# Substitutions in a nanobody against an archaeal elongation factor-like protein

The target was a translation elongation factor-like protein from unclassified Candidatus Micrarchaeota, possibly a single domain of it.

Target sequence: MEKTEVGKVFNYFAKIGVAAINLTGDLKAGNRIYVESSEPFEQTVESMQIEHETVREAKAGDGIGMKMAKPCHKGNRIYKIVE

Starting nanobody, numbered sequentially along the chain: QVQLQESGGGLVQAGGSLTLSCAVSGLTGRIDAYGWFRQAPGKEREFVAAIITIDGDTYYTDSVKGRFTISRDNAKNTVFLQMNSLKPEDTAVYYCAAKLRLFNGNIVNLRRSAYWGQGTQVTVSS

Modelled complex:
Amino acid sequence: MEKTEVGKVFNYFAKIGVAAINLTGDLKAGNRIYVESSEPFEQTVESMQIEHETVREAKAGDGIGMKMAKPCHKGNRIYKIVE
Amino acid sequence: QVQLQESGGGLVQAGGSLTLSCAVSGLTGRIDAYGWFRQAPGKEREFVAAIITIDGDTYYTDSVKGRFTISRDNAKNTVFLQMNSLKPEDTAVYYCAAKLRLFNGNIVNLRRSAYWGQGTQVTVSS
């Protein structure tokens, strides 16, 4: 499994299950990601938000909100899975 | 009234180094984040690096990791980009960006609602 780092978690809002992520690479809805948390997991990117707007694509240098399948925290790295 | 002034660009041979700087003036508040973007001919402006001013946390696009270092001087409202091991593909106009307030206090969105400099040309010859 090949993967490329595309972001780092800046914050996690546990009550709503949303991570705030600063992107260093591009990400699109439908991409598979690997979240390097204390209990690492994979998920599909369903949607992302940039400053209250739902987007299907985001670029390096964007900060996004994303619903996460499991908890994470600041500093956790996000990888895009290349298949 | 907020102005960003880049400097330090120029012509350099592959393998060489340059230091870019960007001073921000005209502020009435604190800068929460700085960034560097670049735009090569025929390409879209791309993210290079960012730094959060309060804790110094840094972010880099994959192609510059290990070669470029972003830093800041909070007292002088200045951001720097140290560029080492330069390659011809680093040739671009480099823009600094400054964001006064992070969205929700935590998210850096330098592509949106940031102040931008005029750009400085970096040309790396082979």

Every structure and every effect on binding described here came from a prediction model, and none was measured.

## Val108Pro/Leu110Tyr

The CDR3 mutant Val108Pro/Leu110Tyr scored far below the starting design. Val108 had packed against target Asn22 and hydrogen-bonded through its backbone to Asn22 and Gly63, while Leu110 only grazed Gly61. Neither replacement kept a steady contact, and the nanobody shifted, losing its bonds to target Lys8. Proline has no backbone NH to donate, which may explain the damage, although the tyrosine could have contributed.

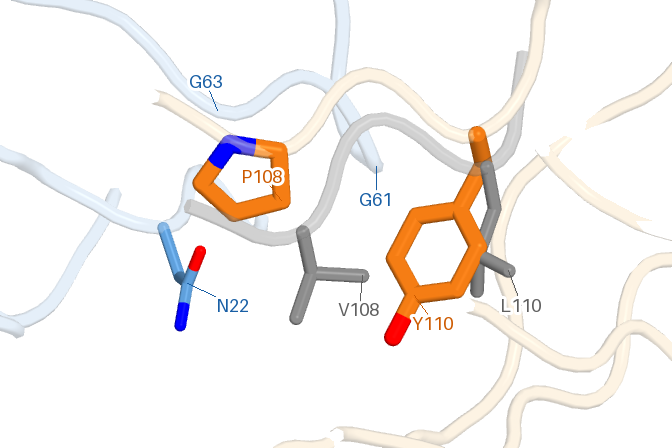
Val108Pro/Leu110Tyr near target Asn22, Gly61 and Gly63, with old side chains in gray, new ones in orange and target residues in blue. In every panel, a dashed line is a polar contact in that particular model; the discussion ignores those that don't recur across predictions.

## Tyr59Leu/Gly105Tyr

Pairing Tyr59Leu in CDR2 with Gly105Tyr in CDR3 made binding less likely, by the model. Leu59 still lay against target Lys8, Asn22 and Thr24, but it had no hydroxyl to continue tyrosine's hydrogen bond to Asn22. The nanobody's Val108 lost its bond to Asn22 too. Position 105 only brushed target Phe10 before and after, so the lost hydrogen bonds seemed the likelier cause.

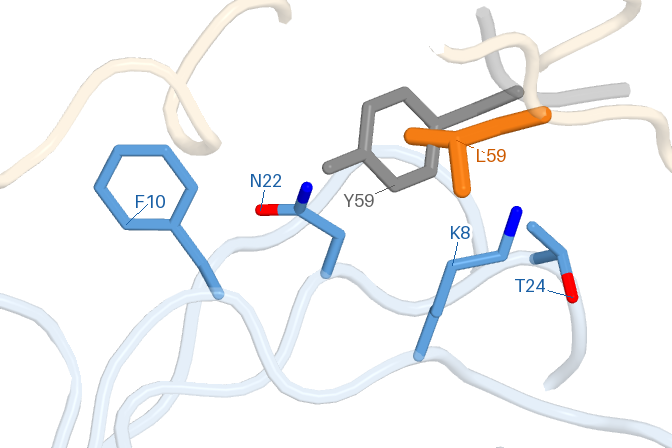
Tyr59Leu with target Lys8, Phe10, Asn22 and Thr24.

## Asp32Ser/Arg101Lys/Val108Ile

Asp32Ser/Arg101Lys/Val108Ile scored above the starting design and became the current lead. Positions 32 in CDR1 and 101 in CDR3 had no stable target contact in either version. Ile108 preserved valine's packing and backbone hydrogen bond at target Asn22, but gave up the bond to Gly63. Isoleucine keeps valine's branched shape with one more carbon, yet the contacts offered no clear reason for the gain.

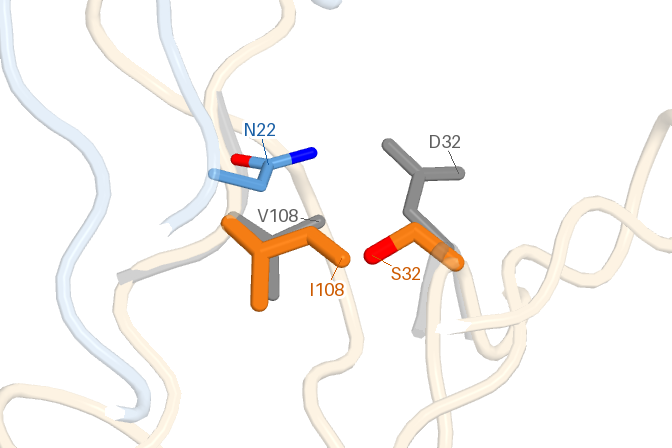
Val108Ile and Asp32Ser, shown with target Asn22.

## Asn104Gly/Arg112Tyr

By the model, the CDR3 mutant Asn104Gly/Arg112Tyr was much less likely to bind than the current lead. Gly104 lost a faint contact with target His52, and Tyr112 rested on target Ile50 as arginine had. The nanobody's Arg111 traded its hydrogen bond to the Ala60 backbone for a salt bridge with Asp62. These modest changes hardly explained the drop, though removing a positive charge near target Glu51 and Glu53 may have mattered.

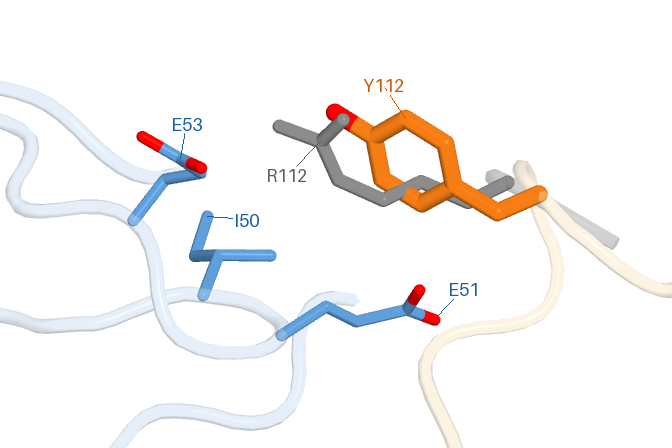
Arg112Tyr beside target Ile50, Glu51 and Glu53.

## Asp57Ala/Asn104Asp/Ile107Val

Asp57Ala/Asn104Asp/Ile107Val scored below the current lead. In CDR2, alanine removed the salt bridge between Asp57 and target Lys8. In CDR3, the shorter Val107 still reached target Gly63 but no longer Ala20, and position 104 stayed in slight contact with His52. A new salt bridge from the nanobody's Arg111 to Asp62 apparently did not make up for the losses.

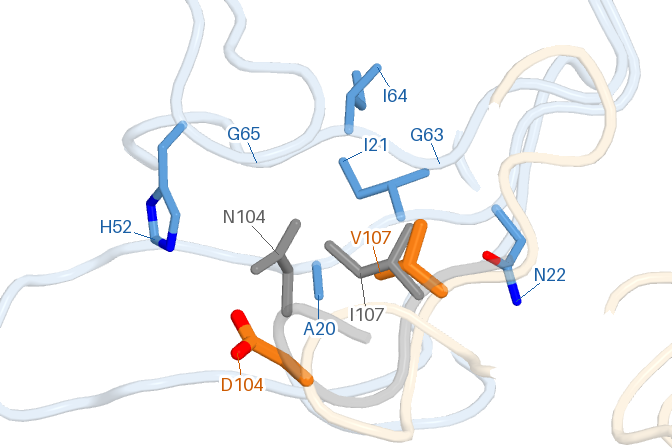
Ile107Val and Asn104Asp, with target residues including Ala20, Asn22, His52 and Gly63.

## Ile107Asn/Asn109Gly

With Ile107Asn/Asn109Gly in CDR3, the nanobody was more likely to bind, by the model, and this mutant became the current lead. Ile107 had packed against target Ala20 and Gly63, whereas Asn107 lay against Phe10. Gly109 gave up asparagine's hydrogen bonds to Glu51 and the Gly63 backbone, and merely skimmed target residues 61 to 63.

The neighbors fitted differently too. Ile108 now packed against target Gly61, Leu110 made a backbone hydrogen bond with that glycine, and Arg112 had a salt bridge to Glu53. Removing the side chain at 109 may have let the loop settle against the target strand, but neither substitution was tested alone.

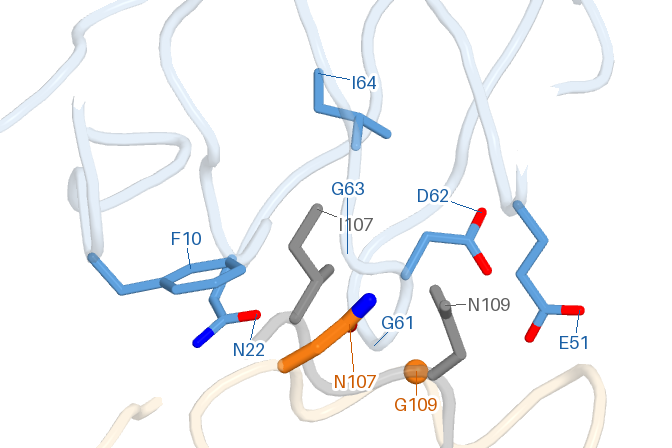
Ile107Asn/Asn109Gly with target Phe10, Asn22, Glu51 and the stretch from Gly61 to Ile64.

## Asp57Ser/Tyr59Phe

The CDR2 pair Asp57Ser/Tyr59Phe scored far below the current lead. Ser57 could not replace the salt bridge to target Lys8, and the adjacent Thr58 lost its backbone hydrogen bond to that lysine. Phe59 kept the ring's packing on Lys8, Asn22 and Thr24, without the hydrogen bond to Asn22. Packing alone seemed insufficient for this polar patch.

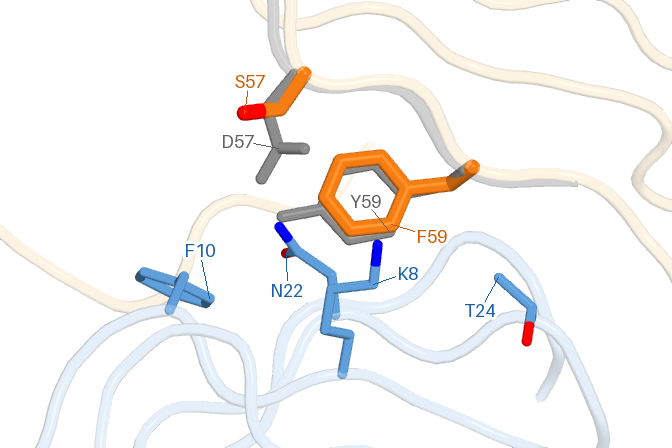
Asp57Ser/Tyr59Phe facing target Lys8, Phe10, Asn22 and Thr24.

## Asn106Ser/Leu110Phe

The model rated Asn106Ser/Leu110Phe, both in CDR3, less likely to bind than the current lead. Ser106 retained asparagine's packing against target Phe10 and its backbone bond to Asn22. Phe110, however, lost leucine's backbone hydrogen bond with Gly61, and the neighboring Arg111 switched from target Ala60 to Asp62. The rigid ring may have kept this stretch of backbone from lying close.

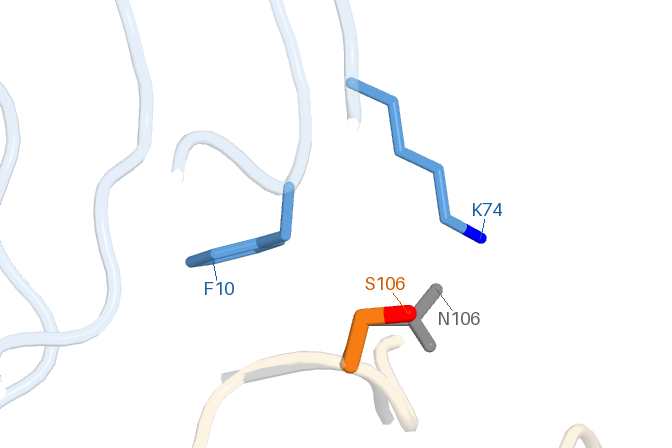
Asn106Ser with target Phe10 and Lys74.

## Asn104Gly/Ile108Val

Another CDR3 mutant, Asn104Gly/Ile108Val, scored below the current lead. Asn104 had been packing against target Phe10, and glycine left that contact empty. Val108 made the same contacts with Asn22 and Gly61 as isoleucine. Lost packing or a floppier loop at 104 could account for the result, although the smaller valine could not be ruled out.

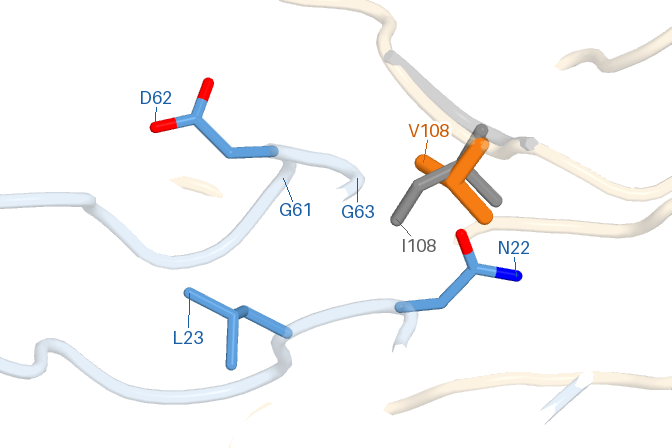
Ile108Val beside target Asn22, Leu23 and Gly61 to Gly63.

## Ile108Leu/Arg112Asp

Binding became less likely, by the model, with Ile108Leu/Arg112Asp in CDR3. Leu108 reproduced isoleucine's contacts with target Asn22 and Gly61. Asp112 lost both of arginine's interactions, the packing against Ile50 and the salt bridge to Glu53. A short, negative side chain near target glutamates was the more plausible culprit, and new hydrogen bonds from the nanobody's Thr61 and Gly109 did not rescue the mutant.

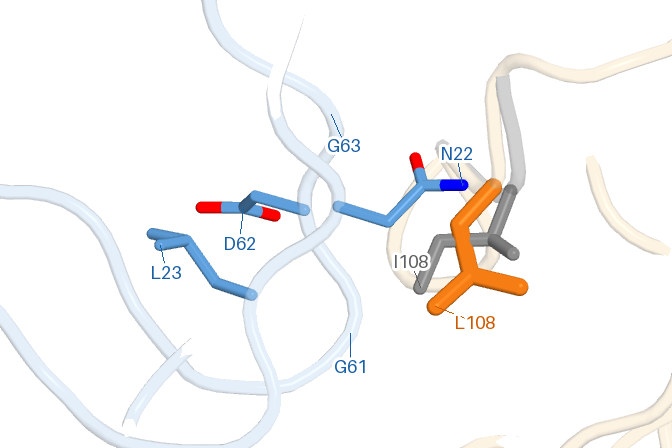
Ile108Leu with target Asn22, Leu23 and Gly61 to Gly63.

## Asn106Arg/Gly109Leu/Ser113His

The CDR3 triple mutant Asn106Arg/Gly109Leu/Ser113His scored far below the current lead. Arg106 left target Phe10 and Asn22 for Phe13. Leu109 took up packing against Asn22 and Gly61, while Ile108 lost its hold on both. His113 pressed more closely on Glu51 than serine had. The loop appeared to have slipped out of register, perhaps because there was no room for a large side chain at 109.

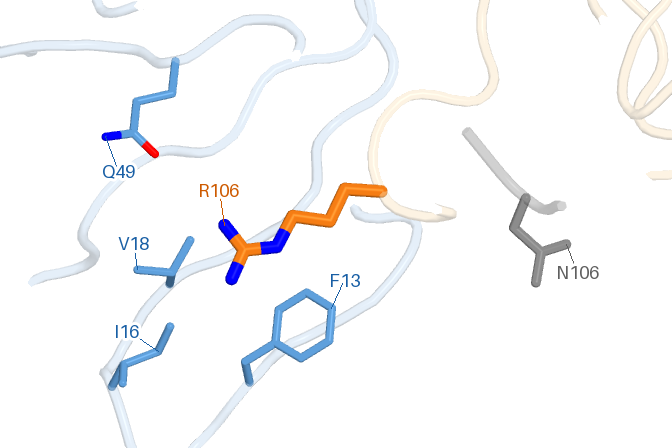
Asn106Arg near target Phe13, Ile16, Val18 and Gln49, with the old binder laid onto the new pose.

## Gly109Arg/Leu110Tyr/Arg111Ser

Gly109Arg/Leu110Tyr/Arg111Ser was far less likely to bind, by the model, which could not place this CDR3 mutant with confidence. In the current lead, Gly109 skimmed the target strand, Leu110 bonded to the Gly61 backbone, and Arg111 packed against Lys59 and bonded to the Ala60 backbone. Adding bulk while removing the arginine may have spoiled this close fit, but no reliable structure showed how.

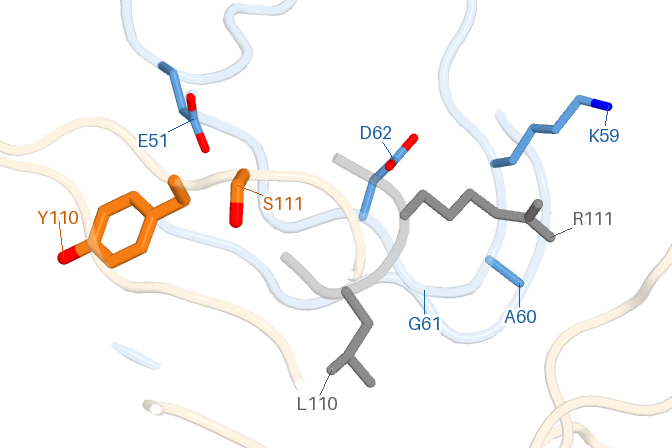
Leu110Tyr and Arg111Ser laid onto the earlier design's pose, with target Glu51 and Lys59 to Asp62.

## Asp57Ile/Arg112Thr

Asp57Ile/Arg112Thr scored below the current lead. Each substitution removed a salt bridge. In CDR2, Ile57 made only glancing contact with target Lys8 and Lys74, and Thr58 again lost its bond to Lys8. In CDR3, Thr112 reached neither Ile50 nor Glu53. The result suggested that complementary charges mattered, without showing which mattered more.

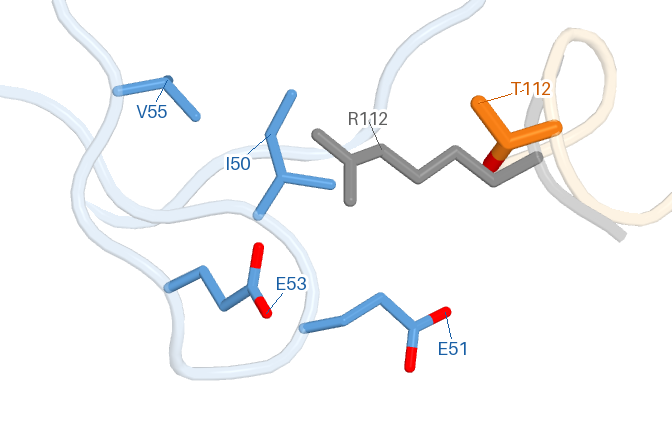
Arg112Thr beside target Ile50, Glu51, Glu53 and Val55.

## Gly105Ser/Asn106Leu

The CDR3 pair Gly105Ser/Asn106Leu scored above the current lead and replaced it. Position 105 had no steady target contact either way. Leu106 packed against target Phe10 and kept the backbone hydrogen bond to Asn22, just as asparagine had, so the contacts alone did not explain the gain. Leucine may have offered the aromatic ring a better hydrophobic partner, or serine may have stiffened the loop.

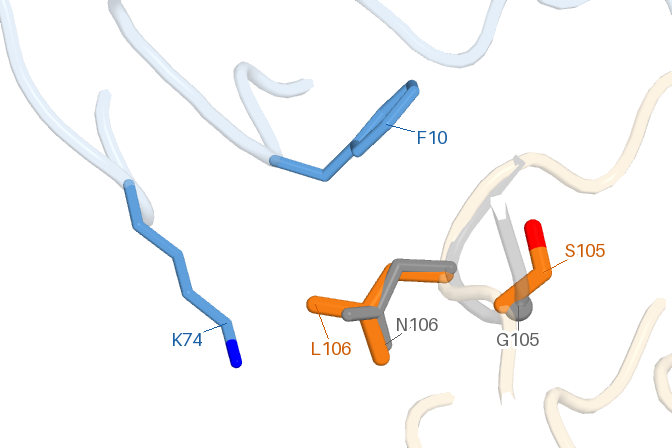
Gly105Ser/Asn106Leu with target Phe10 and Lys74.

## Asp57Trp/Leu110His/Arg112Tyr

By the model, Asp57Trp/Leu110His/Arg112Tyr was much less likely to bind than the current lead, and its placement on the target was uncertain. Aromatic rings replaced the CDR2 aspartate paired with target Lys8, the CDR3 leucine bonded to Gly61 and the CDR3 arginine paired with Glu53. Losing two charge pairs while adding bulk was a plausible cause, though the new contacts could not be assessed.

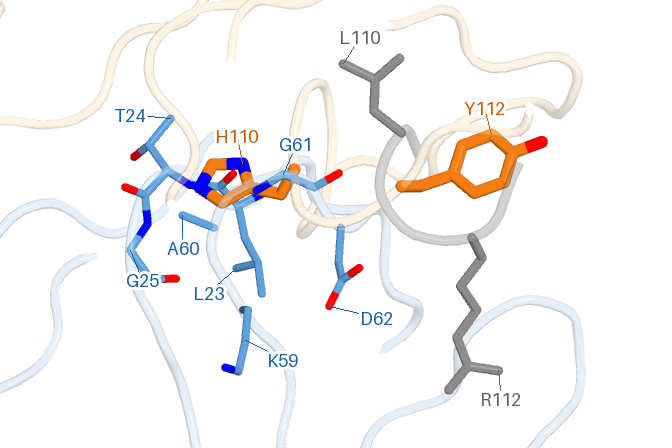
Leu110His and Arg112Tyr laid onto the earlier design's pose, with target Leu23 to Gly25 and Lys59 to Asp62.

## Tyr59Asp/Leu106Phe/Ile108Thr

Tyr59Asp/Leu106Phe/Ile108Thr scored far below the current lead. In CDR2, Asp59 gained a salt bridge to target Lys8 but lost tyrosine's contacts with Asn22. In CDR3, Phe106 moved from Phe10 to Phe13 and Ala20, while Thr108 packed against Phe10 in place of Asn22 and Gly61, keeping a hydrogen bond to Asn22. The nanobody's Arg112 swapped Glu53 for Asp62. The loop seemed to have slid into a less favorable position.

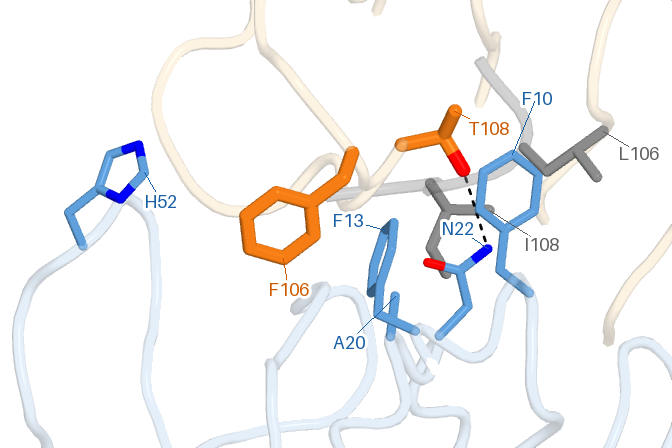
Leu106Phe and Ile108Thr with target Phe10, Phe13, Ala20, Asn22 and His52, the old binder laid onto the new pose.

## The final design and what the target wants

The best design carried Asp32Ser/Arg101Lys/Gly105Ser/Asn106Leu/Ile107Asn/Val108Ile/Asn109Gly. It scored far above the starting nanobody, with a confidently predicted interface.

Final sequence: QVQLQESGGGLVQAGGSLTLSCAVSGLTGRISAYGWFRQAPGKEREFVAAIITIDGDTYYTDSVKGRFTISRDNAKNTVFLQMNSLKPEDTAVYYCAAKLKLFNSLNIGLRRSAYWGQGTQVTVSS

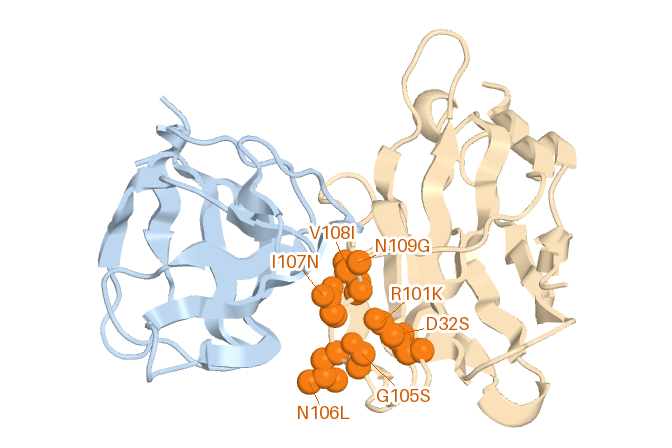
The final complex, with the target in pale blue, the nanobody in pale orange and side chains that differ from the start as orange spheres.

The predictions favored a CDR3 lying close along the target's strands, with backbone hydrogen bonds from positions 106 and 108 to Asn22 and from 110 to Gly61. The preferred side chains were leucine at 106 and asparagine at 107 against target Phe10, a branched hydrophobic residue at 108, glycine at 109 and leucine at 110. In CDR2, they favored tyrosine at 59, which both packed against target Asn22 and hydrogen-bonded to it.

Around this center, the model favored complementary charges: the nanobody's Asp57 for target Lys8, and Arg112 for Glu53 and neighboring Ile50. Arg111 held the target's Ala60 backbone, and Ser113 bonded to Glu51. The nanobody's Glu44, Asp55 and Lys65 paired with target Lys59, Lys74 and Glu5, and framework Phe47 covered Thr24, Ala60 and Gly61, although these four positions were never varied.

The predictions argued against proline at 108, large side chains at 109, aromatic rings at 110, glycine at 104, and replacing Asp57, Tyr59 or Arg112. Because every mutant combined substitutions, these preferences were inferred from patterns and were not isolated effects.